User: A tryptophan stands out in a loop of my target, a WYL domain-containing protein from Desulfotruncus arcticus.

Target sequence: MEKDLEKRWGISSDQELDVVIHFKSTTWHRTALERLRADVSRRQVCNNNCKLANQEDGSIILYDKVEGLSEFAHWIRSYGDAAEIVKPESLREIMAGTGRKMLERYGQGGRGNE

Starting minibinder: SIDYDNLNPSEKEVAQAISDAFYESYKEGDEDILPELLDRVVADFAGDPANLKFILKVMEDWDEKYQ

Predicted structure:
């Protein structure tokens, strides 16, 4: 098993990082954005760092300061295609792995050799 | 990218199933079940090759945005 990586998992201190997430505002994503606003309202009760900024094009930017990027990614992933991580790069890499694994699983039969 | 406002009815069903899988993974609190939930979406819809092609397009779009 991935023994040494699992030991690093046990190191407890997470650094607080600034996160920036872009939410697209298409008609199809409207329900996700309504849920986002409700979720952020609840999150803001005890979190002064969590903010939404409406953009001129109708999209929304979420700003926050986060410890534990994996748990945060888990939440943001629930918005599916509506959300794109802008910062930080470590969070973008967490999100990238989701699609890559599925594409490798189901796309291999139609491609050339690896 | 995918034009979600112009999906045909079959694509809407598939897109909704994918969205539900991401949300269910979050509600379960277990990141590890997402691959299994997405496998179920493929099993449910990929009897029609057009649906499989659309699923792959959604996954490619995801991968591309983070490149």
């Amino acid at each position: 098993m991935e023994k040494d990586l699992e030991k690093r998992w046990g190191i407890s201190s997470d650094q607080e990082l600034d996160v920036v997430i872009h939410f697209k505002s298409t008609t199809w994503h409207r329900t996700a954005l309504e849920r986002l606003r409700a979720d952020v309202s609840r999150r803001q009760v005890c979190n002064n760092n969590c903010k939404l900024a409406n953009q001129e094009d109708g999209s929304i930017i979420l700003y926050d300061k986060v410890e534990g990027l994996s748990e945060f990614a888990h939440w943001i992933r629930s918005y599916g295609d509506a959300a794109e991580i802008v910062k930080p790069e470590s969070l973008r890499e967490i999100m990238a792995g989701t699609g890559r694994k599925m594409l490798e699983r189901y796309g291999q039969g139609g491609r050339g050799n690896e | 990218s995918i034009d979600y406002d112009n999906l045909n009815p079959s694509e809407k069903e598939v897109a909704q199933a994918i969205s539900d899988a991401f949300y269910e993974s979050y509600k379960e609190g277990d990141e590890d079940i997402l691959p299994e939930l997405l496998d179920r979406v493929v099993a449910d819809f990929a009897g029609d090759p057009a649906n499989l092609k659309f699923i792959l397009k959604v996954m490619e779009d995801w991968d591309e945005k983070y490149q």

What does the binder touch?

Reply: Its N-terminal loop and first helix meet that tryptophan, target W28, while its other helices lie along the target helix bearing M95, M102 and Y106. Every structure here, and every gain, loss or neutral effect, is computed rather than measured.

User: What about D63->A with K65->Q in the binder?

Reply: D63 grazes target L103, while K65 hydrogen-bonds to the target's A83 backbone. The predicted loss is large. A63 touches target G99 and L103, and Q65 shifts toward K24 and D81, possibly loosening the third helix.

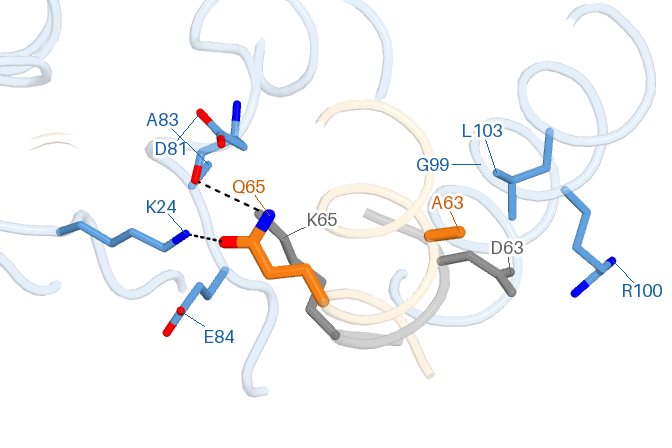
D63->A and K65->Q near target A83 and L103, with old side chains gray, new ones orange and target residues blue. Throughout, dashed lines are the polar contacts of just the one model drawn; the text follows the consensus of the predictions, so the two can differ.

User: F22->I and V58->R?

Reply: F22 rests on target R77 and G80; V58 has no steady partner. Predicted binding is much weaker. R58 pairs with target D81, but I22 loses G80, perhaps lacking the ring's reach.

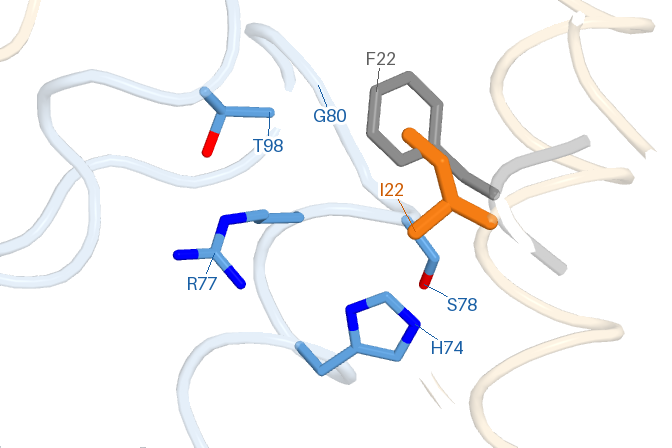
F22->I beside target R77, S78 and G80.

User: D5->I with Q67->D?

Reply: D5 hydrogen-bonds to the target backbone at T27 and W28; Q67 skims target R92. The variant is predicted to be strongly deleterious and cannot be placed reliably. Isoleucine's side chain cannot hydrogen-bond, which may contribute.

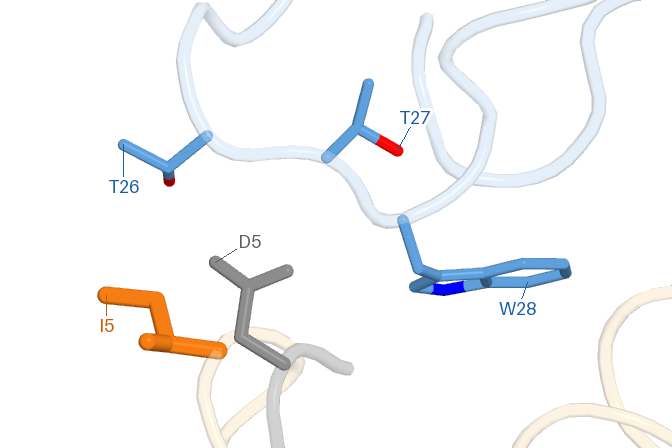
D5->I near target T27 and W28.

User: Y4->H and L34->M?

Reply: Y4 contacts target W28 and H29 and hydrogen-bonds to D81; L34 brushes target R77. A large loss is predicted. H4 retains those partners and M34 has none, but binder D5 loses its backbone bonds, suggesting a displaced loop.

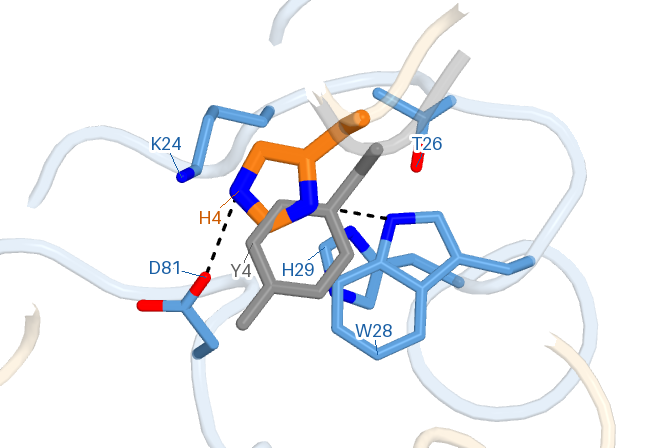
Y4->H near target W28 and D81, with the old binder overlaid on the new pose.

User: Y23->D with Y66->F?

Reply: Y23 leans on target R35; Y66 nestles against target R92 and M95, hydrogen-bonding to the I85 backbone. Predicted binding is far weaker, with no trustworthy pose. Losing either Y66's hydroxyl or Y23's ring could be responsible.

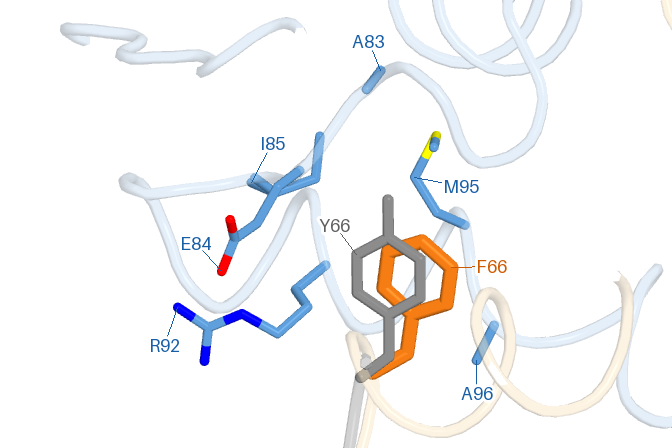
Y66->F among target I85, R92 and M95.

User: D5->S, L38->E and Y66->N?

Reply: D5 and Y66 bond to the target backbone, and L38 contacts target M102. This is predicted to be highly deleterious, leaving the pose uncertain. A charge beside methionine and the missing ring are both plausible causes.

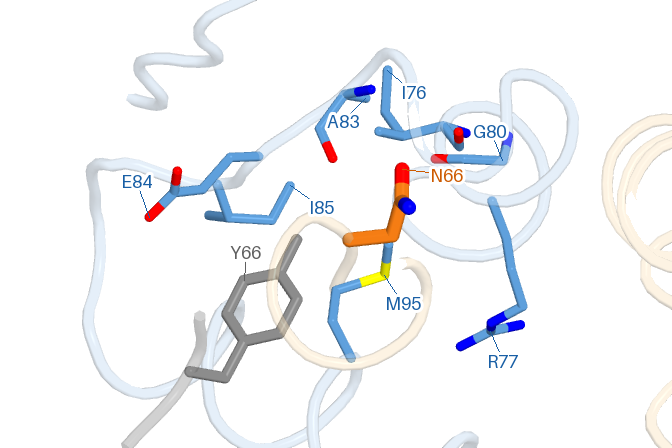
Y66->N near target I85 and M95, overlaid on the earlier pose.

User: D5->M with A15->T?

Reply: Both original residues meet the target's W28 loop. The predicted loss is large, and no dependable pose emerges. Every variant replacing D5 fares badly, hinting that aspartate matters, though none changes it alone.

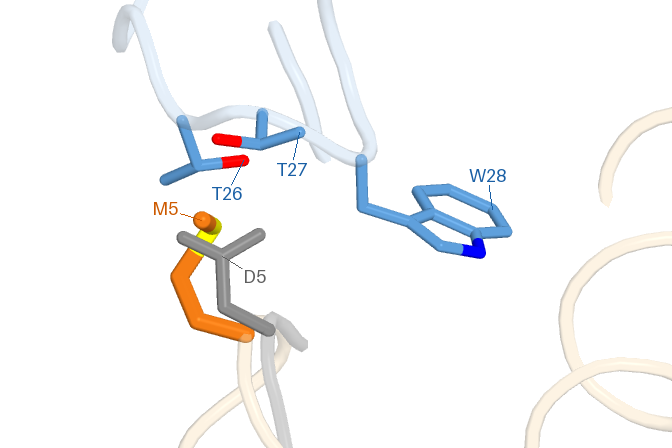
D5->M near target T27 and W28, overlaid on the earlier pose.

User: L38->Y, M59->N and W62->S?

Reply: L38 and M59 touch target M102, while W62 covers target G80, M95, T98 and G99. Predicted binding is much weaker. Y38 and N59 still reach M102, but S62 only grazes M95, probably leaving a hollow over the glycines.

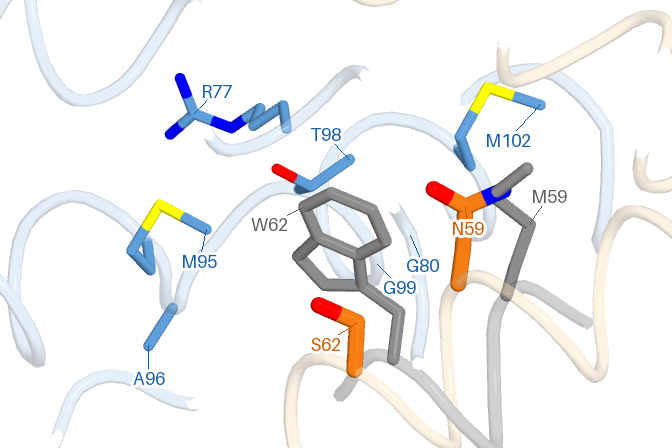
W62->S and M59->N near target M95, G99 and M102.

User: S19->D, P35->F and L38->M?

Reply: S19 hardly reaches target W28, P35 skims target R105, and L38 touches target M102. The variant is predicted to be beneficial and becomes the best design so far. D19 hydrogen-bonds to W28, F35 spreads over target K101, M102 and R105, and M38 meets target Y106. The added bond and buried surface may both help.

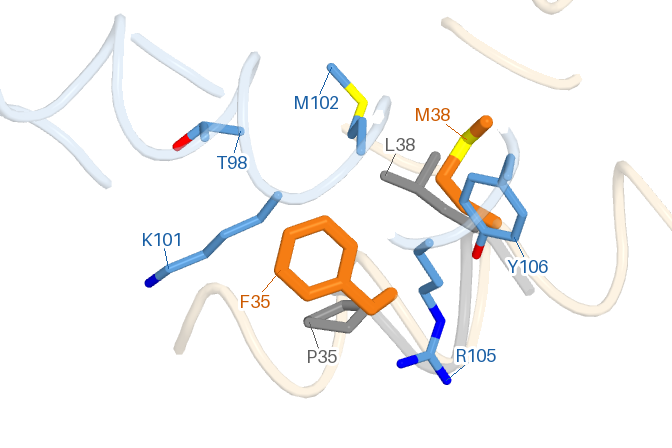
P35->F and L38->M against target M102, R105 and Y106.

User: I2->V with K12->Q?

Reply: I2 has no lasting contact; K12 lies against target W28. A gain is predicted, so both substitutions carry forward. Their contacts are unchanged, but binder Y4 and D5 gain interactions with target T26 and T27, perhaps reflecting a better-seated loop.

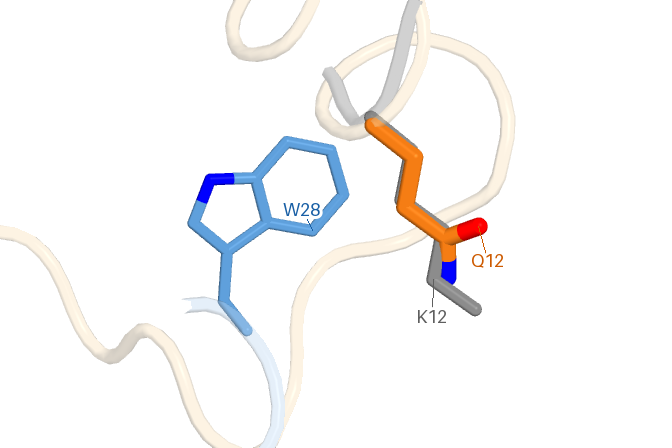
K12->Q beside target W28.

User: L7->I, F22->L and Y23->N?

Reply: L7 now touches target W28, F22 spans target R77, S78, G80 and M102, and Y23 meets target R35. The predicted loss is large. I7 keeps W28 and N23 hydrogen-bonds to R35, but L22 retains only S78, suggesting poorer filling.

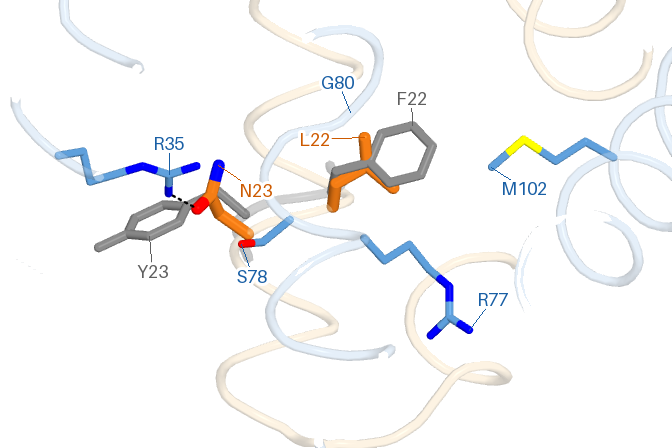
F22->L and Y23->N near target R35, S78 and M102.

User: Q16->W with D30->S?

Reply: Q16 rests on target W28, and D30 brushes target H74. Predicted binding is weaker. The new residues have the same partners, so the contacts leave this unexplained.

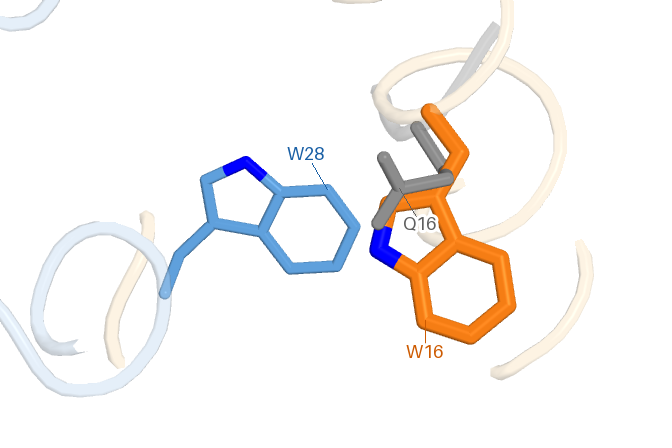
Q16->W beside target W28.

User: F22->M and K65->E?

Reply: F22 fills its patch around target G80; K65 now forms a salt bridge with target D81. The pair is predicted to be strongly deleterious. M22 loses G80, and E65, though paired with target K24, sits near D81, where repulsion is likely.

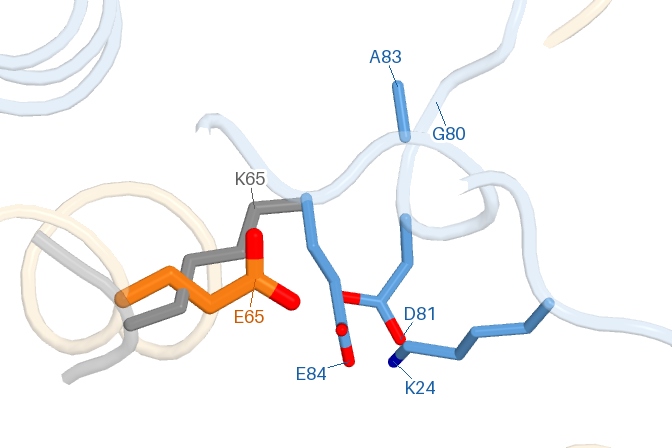
K65->E near target K24 and D81.

User: F35->H with K65->Y?

Reply: F35 covers target M102 and R105, and K65 pairs with target D81. A large predicted loss follows, without a credible pose. Reduced nonpolar packing and a missing positive charge could each contribute.

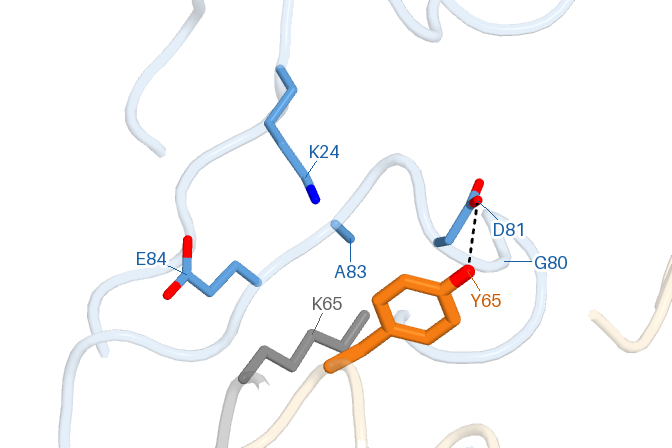
K65->Y near target D81 and A83.

User: D30->G and D63->A?

Reply: D30 grazes target H74; D63 contacts target L103. Predicted binding is stronger, making this the best design so far. G30 and A63 make only glancing contact, but glycine may ease the binder's turn, and alanine removes a charge beside leucine. This points to K65->Q as the likelier cause of the earlier loss involving D63->A.

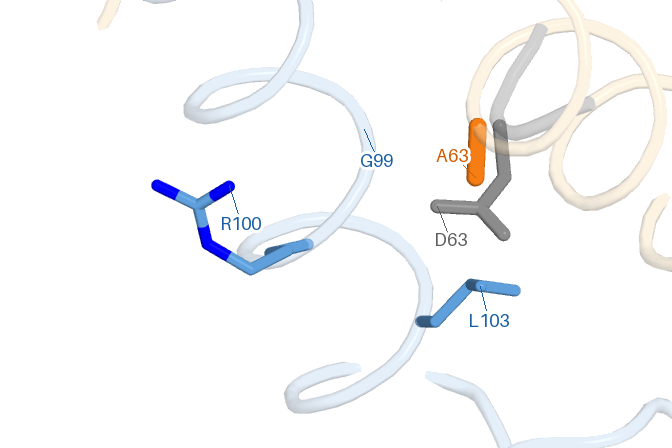
D63->A near target G99 and L103.

User: D19->S with F22->R?

Reply: D19 hydrogen-bonds to target W28, and F22 spans target R77 and M102. Predicted binding is far weaker. S19 loses its bond and R22 keeps only target S78 and G80; either change could matter.

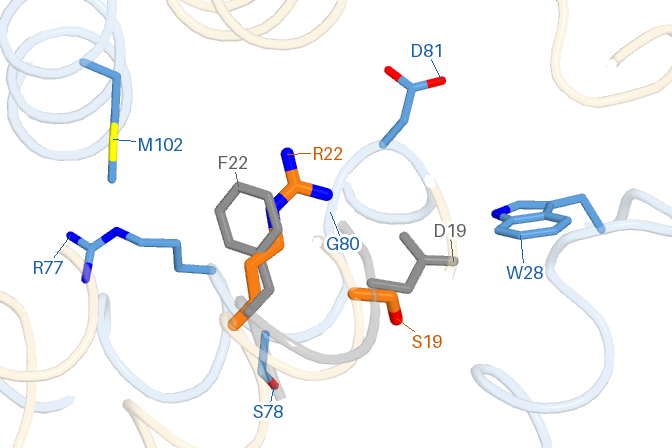
D19->S and F22->R near target W28, S78 and G80.

User: D61->N and W62->F?

Reply: D61 lacks a steady partner; W62 covers target G80 and G99 and hydrogen-bonds to the M95 backbone. The variant is predicted to be neutral and is not kept. N61 bonds to target D81, while F62 loses the backbone bond but covers similar ground, which may suffice.

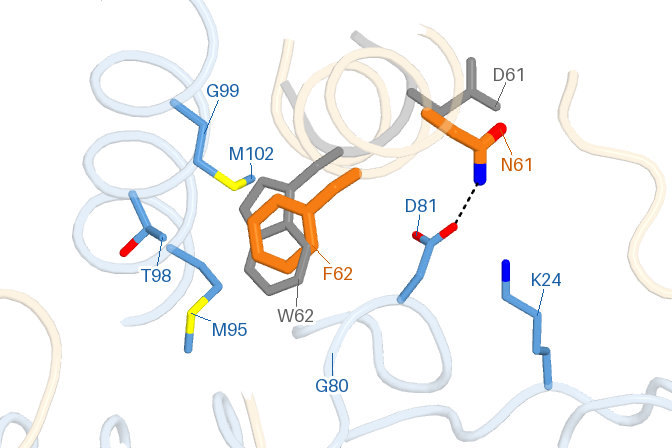
W62->F and D61->N near target D81, M95 and G99.

User: M59->L with W62->F?

Reply: M59 touches target M102 and Y106, beside W62 over target G99. Predicted binding is about the same, so the best design so far stands. L59 and F62 keep those contacts, suggesting that nonpolar bulk matters more here than exact identity.

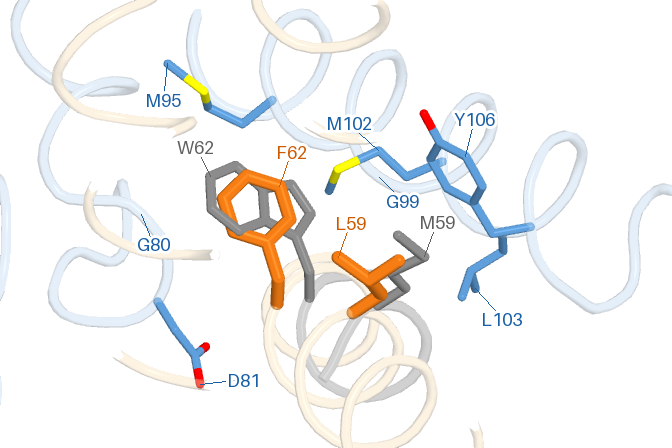
W62->F and M59->L near target G99, M102 and Y106.

User: Which design is best overall, and what does this target want?

Reply: The best carries I2->V, K12->Q, S19->D, D30->G, P35->F, L38->M and D63->A, and its predicted binding is much stronger than the starting design's.

Final sequence: SVDYDNLNPSEQEVAQAIDDAFYESYKEGGEDILFELMDRVVADFAGDPANLKFILKVMEDWAEKYQ

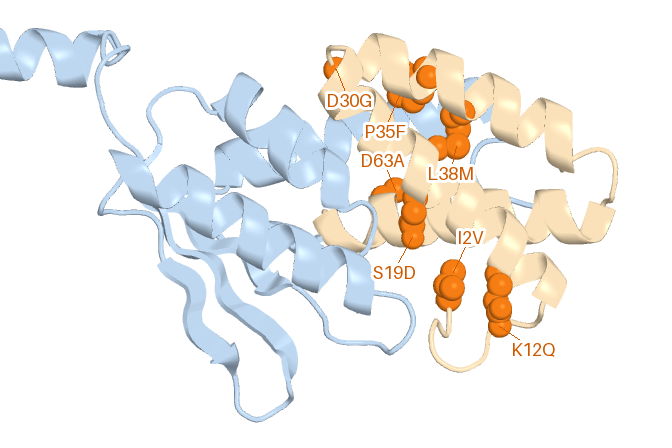
The final complex, with the target pale blue, the binder pale orange and changed side chains as orange spheres.

Substitutions come in groups, so individual roles are inferred. The predictions favor surrounding target W28 and its loop with binder Y4, D5 and a hydrogen-bond acceptor such as D19. They favor aromatic rings at binder positions 22 and 62 over target G80, with tryptophan or phenylalanine serving at 62. Along the target's M102 and Y106 helix, they prefer nonpolar side chains at binder 35, 38 and 59. Binder K65 supplies a positive charge for target D81, and Y66 offers a ring and hydroxyl near target I85.

The predictions argue against replacing binder D5 or Y66, removing the ring at 22, putting a small polar residue at 62, or losing the positive charge at 65.